Interviewer: A histidine on a loop marks this site on bacterial methylmalonyl-CoA mutase, the residue that coordinates the cobalt of its vitamin B12 cofactor. The target sequence is: MGMRPLKILIGKPGLDGHDRGAKVIARALTESGIDVFYTGLHQSAADIADHADREAVDAIGLSILSGAHMTTVPMLLDLLSERDLGSLPVFVGGIIPRDDVASLTKLGVAHIFTPGTPVGAVVEWVSDNIRVRS

The starting design, a 90-residue minibinder, is: FEELIEILKLLLKFDPEYYKEVYKKVMKYLKKNNISEEYIEAIDIMFDEFFEYIKENGGDPKEFVETFIEYLEEAIERALKEAEEAAESN

The predicted pose of the binder on its target:
Amino acid sequence: MGMRPLKILIGKPGLDGHDRGAKVIARALTESGIDVFYTGLHQSAADIADHADREAVDAIGLSILSGAHMTTVPMLLDLLSERDLGSLPVFVGGIIPRDDVASLTKLGVAHIFTPGTPVGAVVEWVSDNIRVRS
Amino acid sequence: FEELIEILKLLLKFDPEYYKEVYKKVMKYLKKNNISEEYIEAIDIMFDEFFEYIKENGGDPKEFVETFIEYLEEAIERALKEAEEAAESN
């Protein structure tokens, strides 16, 4: 019996109206055979946690404009922990100051992609590092 | 390459005319150096996010712009290295 496709939620939290990066990533992951759920714009950390739980995803990817990451990401991690999803990998992309990268990594973010990472490298990392949840 | 890095510092003028000028010069530079479409797209997305941040934020953007410059330098360096390696394979 073969393994089921990975299920990944891609979120764009915050108030910005620009989701090109998130859509490019979501499309590339889908083309690689991953079952992708893209939340759309203007989702709260609670909305993202609810959706990830509901769909039983294997990981959450966040596309975050700088300035919101130190509010939204810690809040999401707390909400996941409350749902017994504290082991669910969360990866993040965005223009994030290096001190904040260190802080988010310390809080348990699985990976933070530097800006300018080509989409193929993101897909490769996901394929190499994310596993189907048992 | 160092000449392009000096041009990136025009972003510290915090003037939309300089932002667009830097964008055009970077994109022209990438095309002249045979950078792959995948890397060009990644850097173009970086600029889209930069422009969105500037539009939506009315505060002092200095730290954000400095962070963007650092990452942009790194992204261009990675793209140049990839292009050099691809040329050596041919």
């Amino acid at each position: 019996m073969g393994m089921r496709p990975l299920k990944i939620l891609i979120g764009k939290p915050g108030l910005d109206g620009h989701d090109r990066g998130a859509k490019v990533i979501a499309r590339a992951l889908t083309e690689s055979g991953i079952d992708v759920f893209y939340t759309g714009l203007h989702q709260s950390a609670a909305d993202i946690a609810d959706h990830a739980d509901r769909e039983a995803v294997d990981a959450i990817g966040l596309s975050i404009l700088s300035g919101a990451h130190m509010t939204t990401v810690p809040m999401l991690l707390d909400l996941l922990s409350e749902r017994d999803l504290g082991s669910l990998p969360v990866f993040v992309g965005g223009i994030i100051p290096r001190d904040d990268v260190a802080s988010l990594t310390k809080l348990g973010v699985a990976h933070i992609f530097t800006p300018g990472t080509p989409v193929g490298a993101v897909v490769e990392w996901v394929s190499d590092n994310i596993r189907v949840r048992s | 390459f160092e000449e392009l890095i000096e041009i990136l510092k025009l972003l510290l003028k915090f003037d939309p005319e300089y932002y667009k000028e830097v964008y055009k010069k970077v994109m022209k530079y990438l095309k002249k150096n045979n950078i792959s479409e995948e890397y060009i797209e990644a850097i173009d997305i970086m600029f889209d996010e930069f422009f969105e941040y500037i539009k939506e934020n009315g505060g002092d953007p200095k730290e954000f712009v400095e962070t963007f410059i650092e990452y942009l330098e790194e992204a261009i360096e990675r793209a140049l290295k990839e292009a050099e390696e691809a040329a050596e394979s041919n």

How do they meet?

Designer: Every structure and outcome here is computed, not measured. The binder's helix 3 runs past that histidine, the target's H18, along with its R20 and its P115 to G120 stretch. Helix 4 lies against the target's I95 to R98. Each step makes replacements in the parent, the best binder design so far.

Interviewer: What does E41→L/I69→V do?

Designer: The modelled interaction gets stronger, and this becomes the parent. Position 41, in helix 3, only grazes the target's R20, V24 and V119 before and after, while 69 makes no steady contact. Leucine may suit the valines better than a charge does, but the contacts don't show why the pair helps.

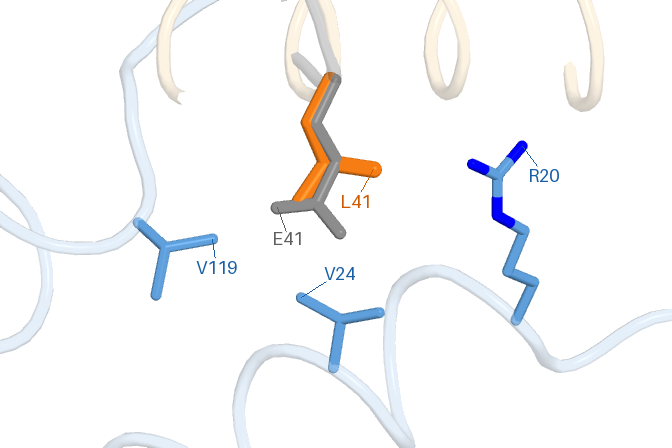
E41→L near the target's R20, V24 and V119, with the old side chain gray, the new one orange and target residues blue. These views use one predicted model apiece and draw its polar contacts as dashes; the text counts only contacts that most of the models share.

Interviewer: And D44→T/M46→K/E52→W/R78→L?

Designer: Predicted affinity is far lower. T44 loses the salt bridge to the target's R20, and K46 leaves the target's P115 and G116, where methionine packed. W52 spreads over the target's histidine loop but gives up a hydrogen bond to its G17 backbone. L78, like the arginine, hardly makes contact. The lost interactions probably outweigh the added packing.

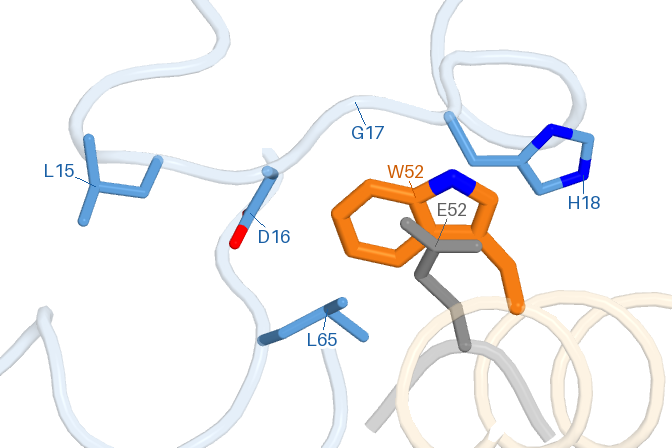
E52→W beside the target's D16, G17, H18 and L65.

Interviewer: What about L41→F/A42→D/Y53→A/R78→F?

Designer: It ranks far worse, and no reliable complex emerges. In the parent, A42 rests against the target's G116, and Y53 covers its L65 and S66. Aspartate may crowd the first spot and alanine leave the second bare, though neither is tested alone.

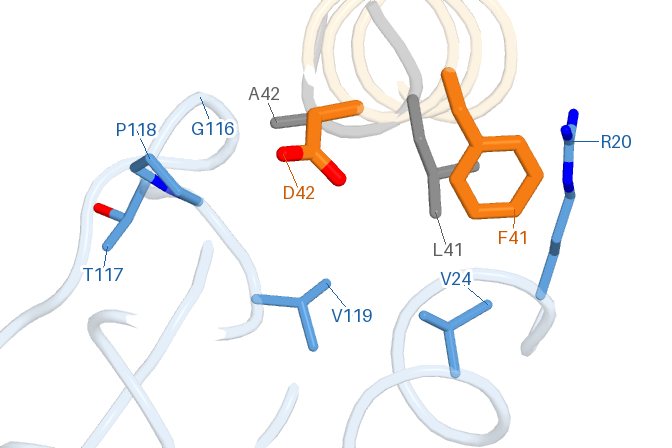
A42→D and L41→F near the target's R20, V24, G116 and V119.

Interviewer: How does E38→A/L41→V fare?

Designer: Predicted affinity is about the same, so the parent stays. A38 loses the hydrogen bond to the target's G120 backbone and just brushes its P118, while V41 only skims its R20. That suggests glutamate's hydrogen bond contributes little here.

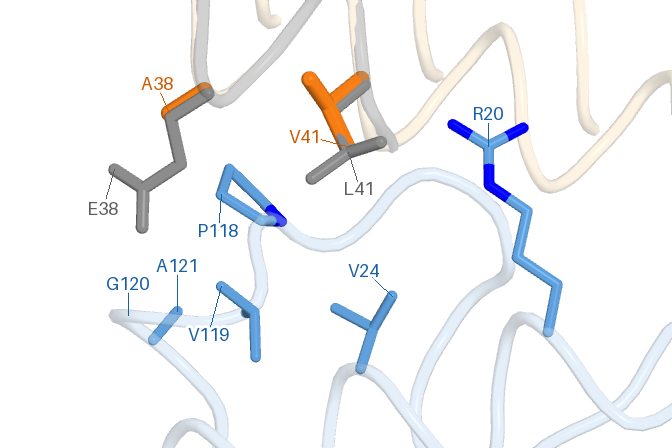
E38→A and L41→V near the target's R20, P118, V119 and G120.

Interviewer: Take Y39→I/E52→Q/Y71→H/E74→S.

Designer: That is a much poorer predicted binder. In helix 4, H71 keeps tyrosine's hydrogen bond to the target's I96 backbone, but packs only against its P115, losing I96, R98 and T114. S74 drops the salt bridge to the target's R98, although the binder's E70 forms one. I39 still meets the target's P118, while Q52 loses the bond to its G17. The smaller ring may be part of the cost.

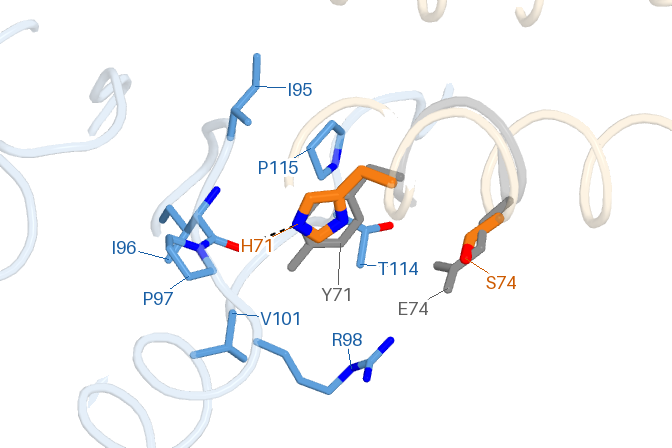
Y71→H and E74→S near the target's I96, R98, T114 and P115.

Interviewer: What comes of E38→T/A42→T/E49→Y/T67→W?

Designer: The design ranks far worse, with no dependable placement on the target. The parent's E49 lightly touches the target's S63, L65, G94 and I95, and T67 its I95 to P97. Light contact need not mean spare room, so the large rings may not fit, nor a branched threonine against the target's G116.

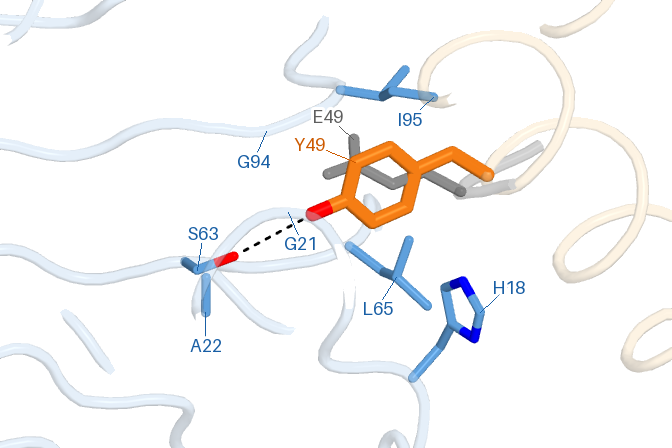
E49→Y among the target's H18, S63, L65, G94 and I95.

Interviewer: And I45→Y/E49→W/Y71→E/R78→A?

Designer: It is expected to be a far weaker binder, and its position is uncertain. The parent's I45 fits against the target's R20, G21 and V24. Adding bulk there and at 49, while trading Y71's broad ring for a charge, plausibly disrupts both contacting helices.

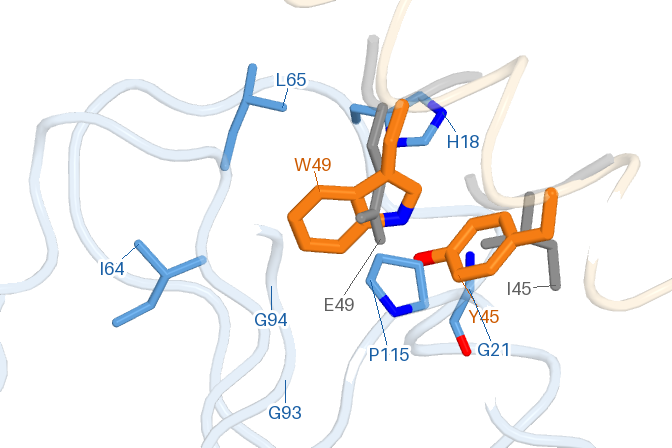
E49→W and I45→Y near the target's H18, G21, L65 and G94.

Interviewer: What happens with Y18→K/E38→D/A42→G/E66→K?

Designer: Predicted affinity is higher, and all four replacements carry into the new parent. D38 keeps glutamate's contacts with the target's P118 and G120, adding packing and a backbone hydrogen bond at its V119. The binder's L41 now packs against that valine too. G42 sits only lightly by the target's G116 and T117, and neither lysine makes steady contact. A short carboxylate suits the backbone NH groups at the start of a helix, and glycine may make room, but their effects aren't separated.

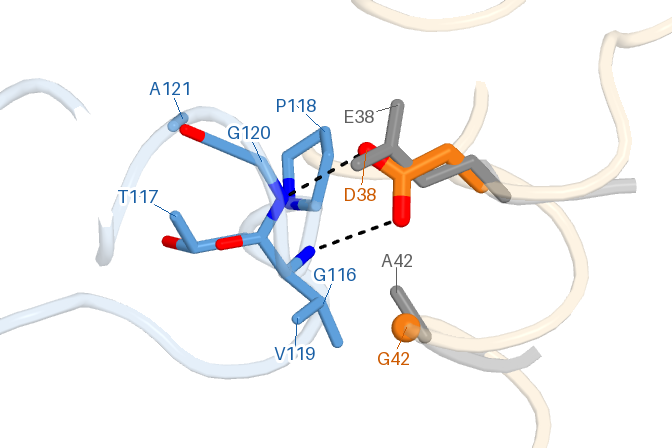
E38→D and A42→G along the target's G116 to A121.

Interviewer: How about E49→Q/F50→E/Y53→H/R78→F?

Designer: The modelled interaction gets much weaker. H53 scarcely reaches the target's L65 and S66, which tyrosine covered. F78 loses the hydrogen bonds that arginine makes in this parent to the target's T114 and P115 backbone. Contacts at 49 and 50 stay faint, though a charge at 50 could disturb the binder's own packing.

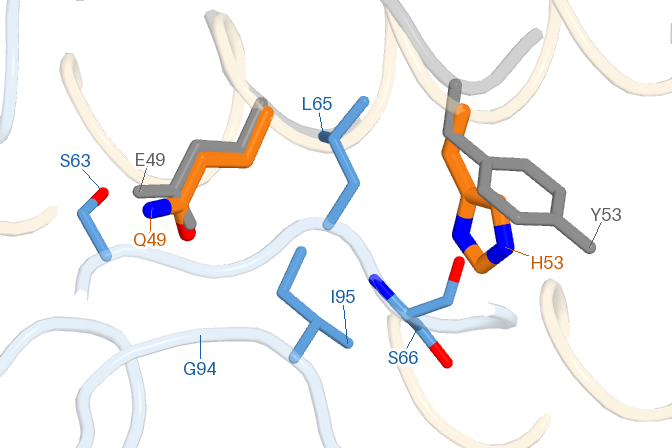
E49→Q and Y53→H near the target's L65, S66, G94 and I95.

Interviewer: Where does D38→N/Y39→V/Y53→S/T67→Y land?

Designer: It ranks far worse. Neutral N38 retains only the bond to the target's G120, and S53 swaps tyrosine's packing for a hydrogen bond to the target's L65 backbone. V39 still meets the target's P118 and Y67 gains its P97, but the binder's I45, F64 and R78 each lose contact. Scattered gains apparently don't repay the losses.

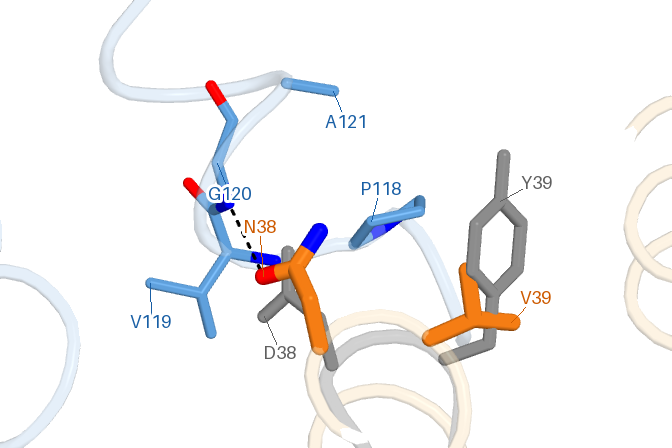
D38→N and Y39→V beside the target's P118, V119 and G120.

Interviewer: What does M46→E/Y71→H give?

Designer: A far poorer predicted binder, with no trustworthy docking. In the parent, both M46 and Y71 pack against the target's P115. Putting a charge and a smaller, polar ring there probably spoils a shared nonpolar contact.

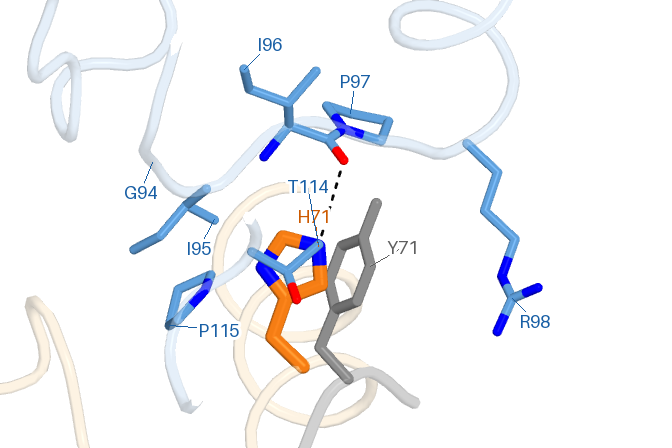
Y71→H near the target's I96, R98, T114 and P115.

Interviewer: And L4→I/K13→E/L41→E/R78→E?

Designer: Predicted affinity is lower. Positions 4 and 13, in helix 1, make no steady contact. E41 and the binder's D38 both lose their packing on the target's V119, and E78 cannot donate arginine's hydrogen bonds. This fits a preference for a nonpolar residue at 41, though position 78 could account for the drop.

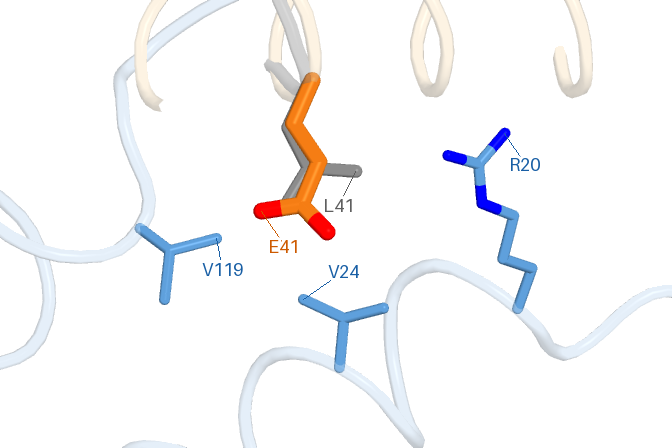
L41→E near the target's R20, V24 and V119.

Interviewer: How does D44→F/A75→L compare?

Designer: The modelled interaction gets far weaker. F44 lies against the target's R20 but cannot form aspartate's salt bridge. L75 presses on the target's G116, which alanine only brushed, and the binder's D38 loses its packing and its bond to the target's V119. The extra bulk may shift the binder off that loop.

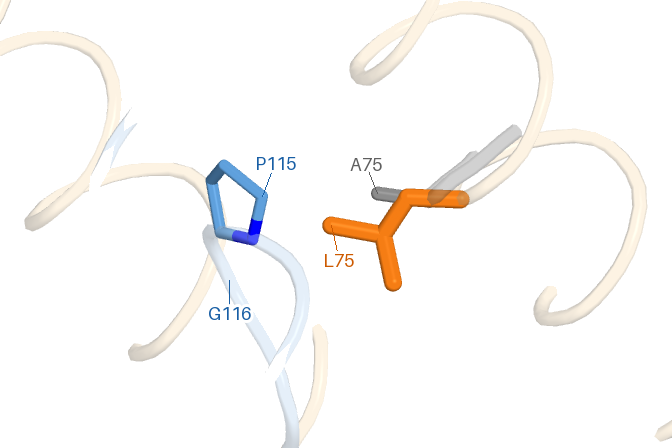
A75→L beside the target's P115 and G116.

Interviewer: What about D38→E/F68→Y?

Designer: It is expected to be a much weaker binder. The longer E38 keeps the target's P118 and G120 but loses its V119, as does the binder's L41. Y68 packs on the target's I95 just as phenylalanine did, while the binder's F64 shifts from the target's S66 to L65. The added hydroxyl may be awkward there, but the contacts don't explain so large a drop.

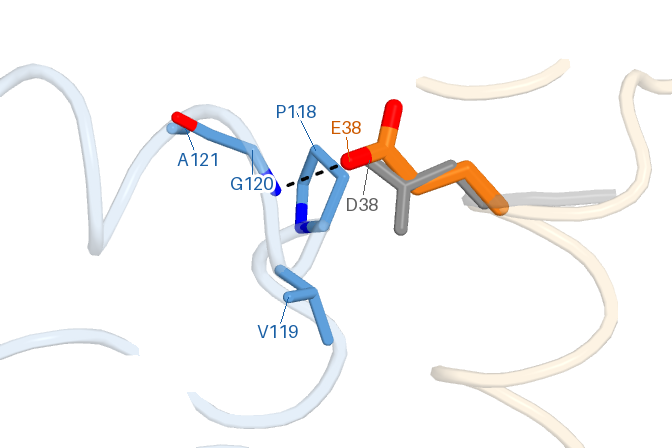
D38→E beside the target's P118, V119 and G120.

Interviewer: And D38→E/Y39→I/I45→L/E56→L?

Designer: This ranks worse. E38 again misses the target's V119, I39 slips back from its P118, and the binder's R78 loses its hydrogen bonds. L45 adds packing on the target's R20, L56 replaces a like-charge approach to its D16 with packing, and the binder's E49 gains the target's G94 and I95. Those gains seem not to offset loosening along the target's T114 to V119.

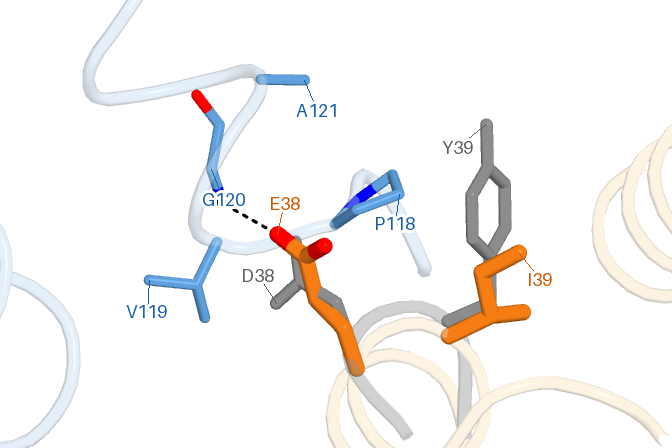
D38→E and Y39→I beside the target's P118, V119 and G120.

Interviewer: What follows from G42→H/D48→I/T67→Y/Y71→H?

Designer: Predicted affinity is far lower, and the model finds no convincing pose. Histidine may not fit where G42 approaches the target's G116. Isoleucine cannot keep D48's salt bridge to the target's R20, and the rings at 67 and 71 alter the face meeting its I96 and P97. Any of these could contribute.

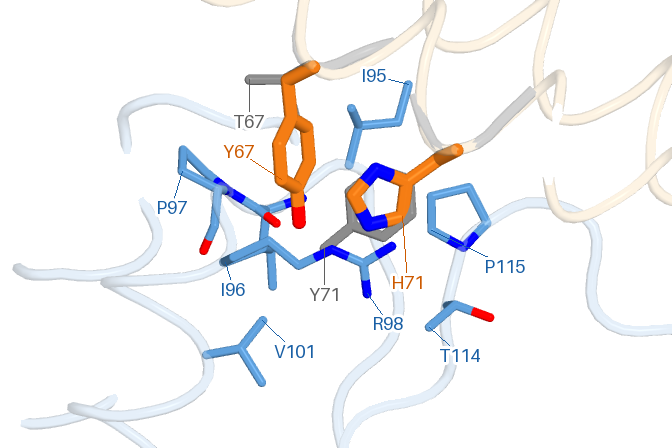
Y71→H and T67→Y laid onto the parent's pose, near the target's I96, P97, R98 and P115.

Interviewer: Which design comes out best?

Designer: The one carrying Y18→K/E38→D/E41→L/A42→G/E66→K/I69→V. It ranks better than the start and has a confidently predicted interface. Its sequence is: FEELIEILKLLLKFDPEKYKEVYKKVMKYLKKNNISEDYILGIDIMFDEFFEYIKENGGDPKEFVKTFVEYLEEAIERALKEAEEAAESN

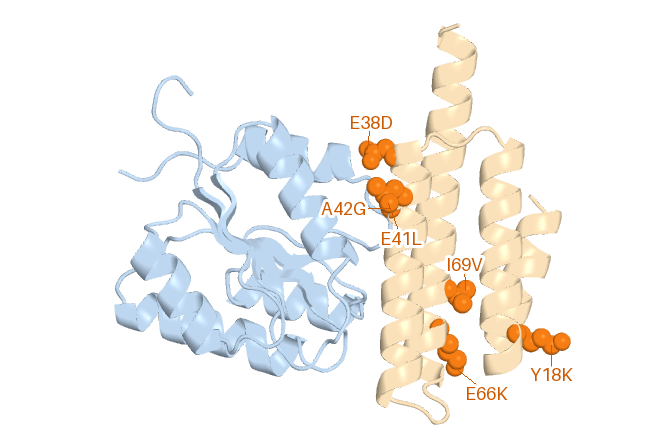
The final complex, with the target pale blue, the binder pale orange and side chains that differ from the start as orange spheres.

Interviewer: So what does this target want from a binder?

Designer: The predictions favor aspartate at binder position 38 for the target's V119 and G120 backbone, leucine at 41 beside that valine, and a tiny residue at 42. They favor keeping the acids D44 and D48 for the target's R20, E52 for its G17 and H18, and E74 for its R98, with R78 donating hydrogen bonds to its T114 and P115.

Nonpolar packing comes from the binder's I45 on the target's V24, M46 and Y71 around its P115, Y39 on its P118, Y53 on its L65, and F64 and F68 on its I95. The predictions disfavor bulk at binder positions 42, 49, 67 and 75, shrinking Y53 or Y71, a charge at 46, and removing the acids facing the target's R20. Because the replacements come in groups, each of these preferences is an inference.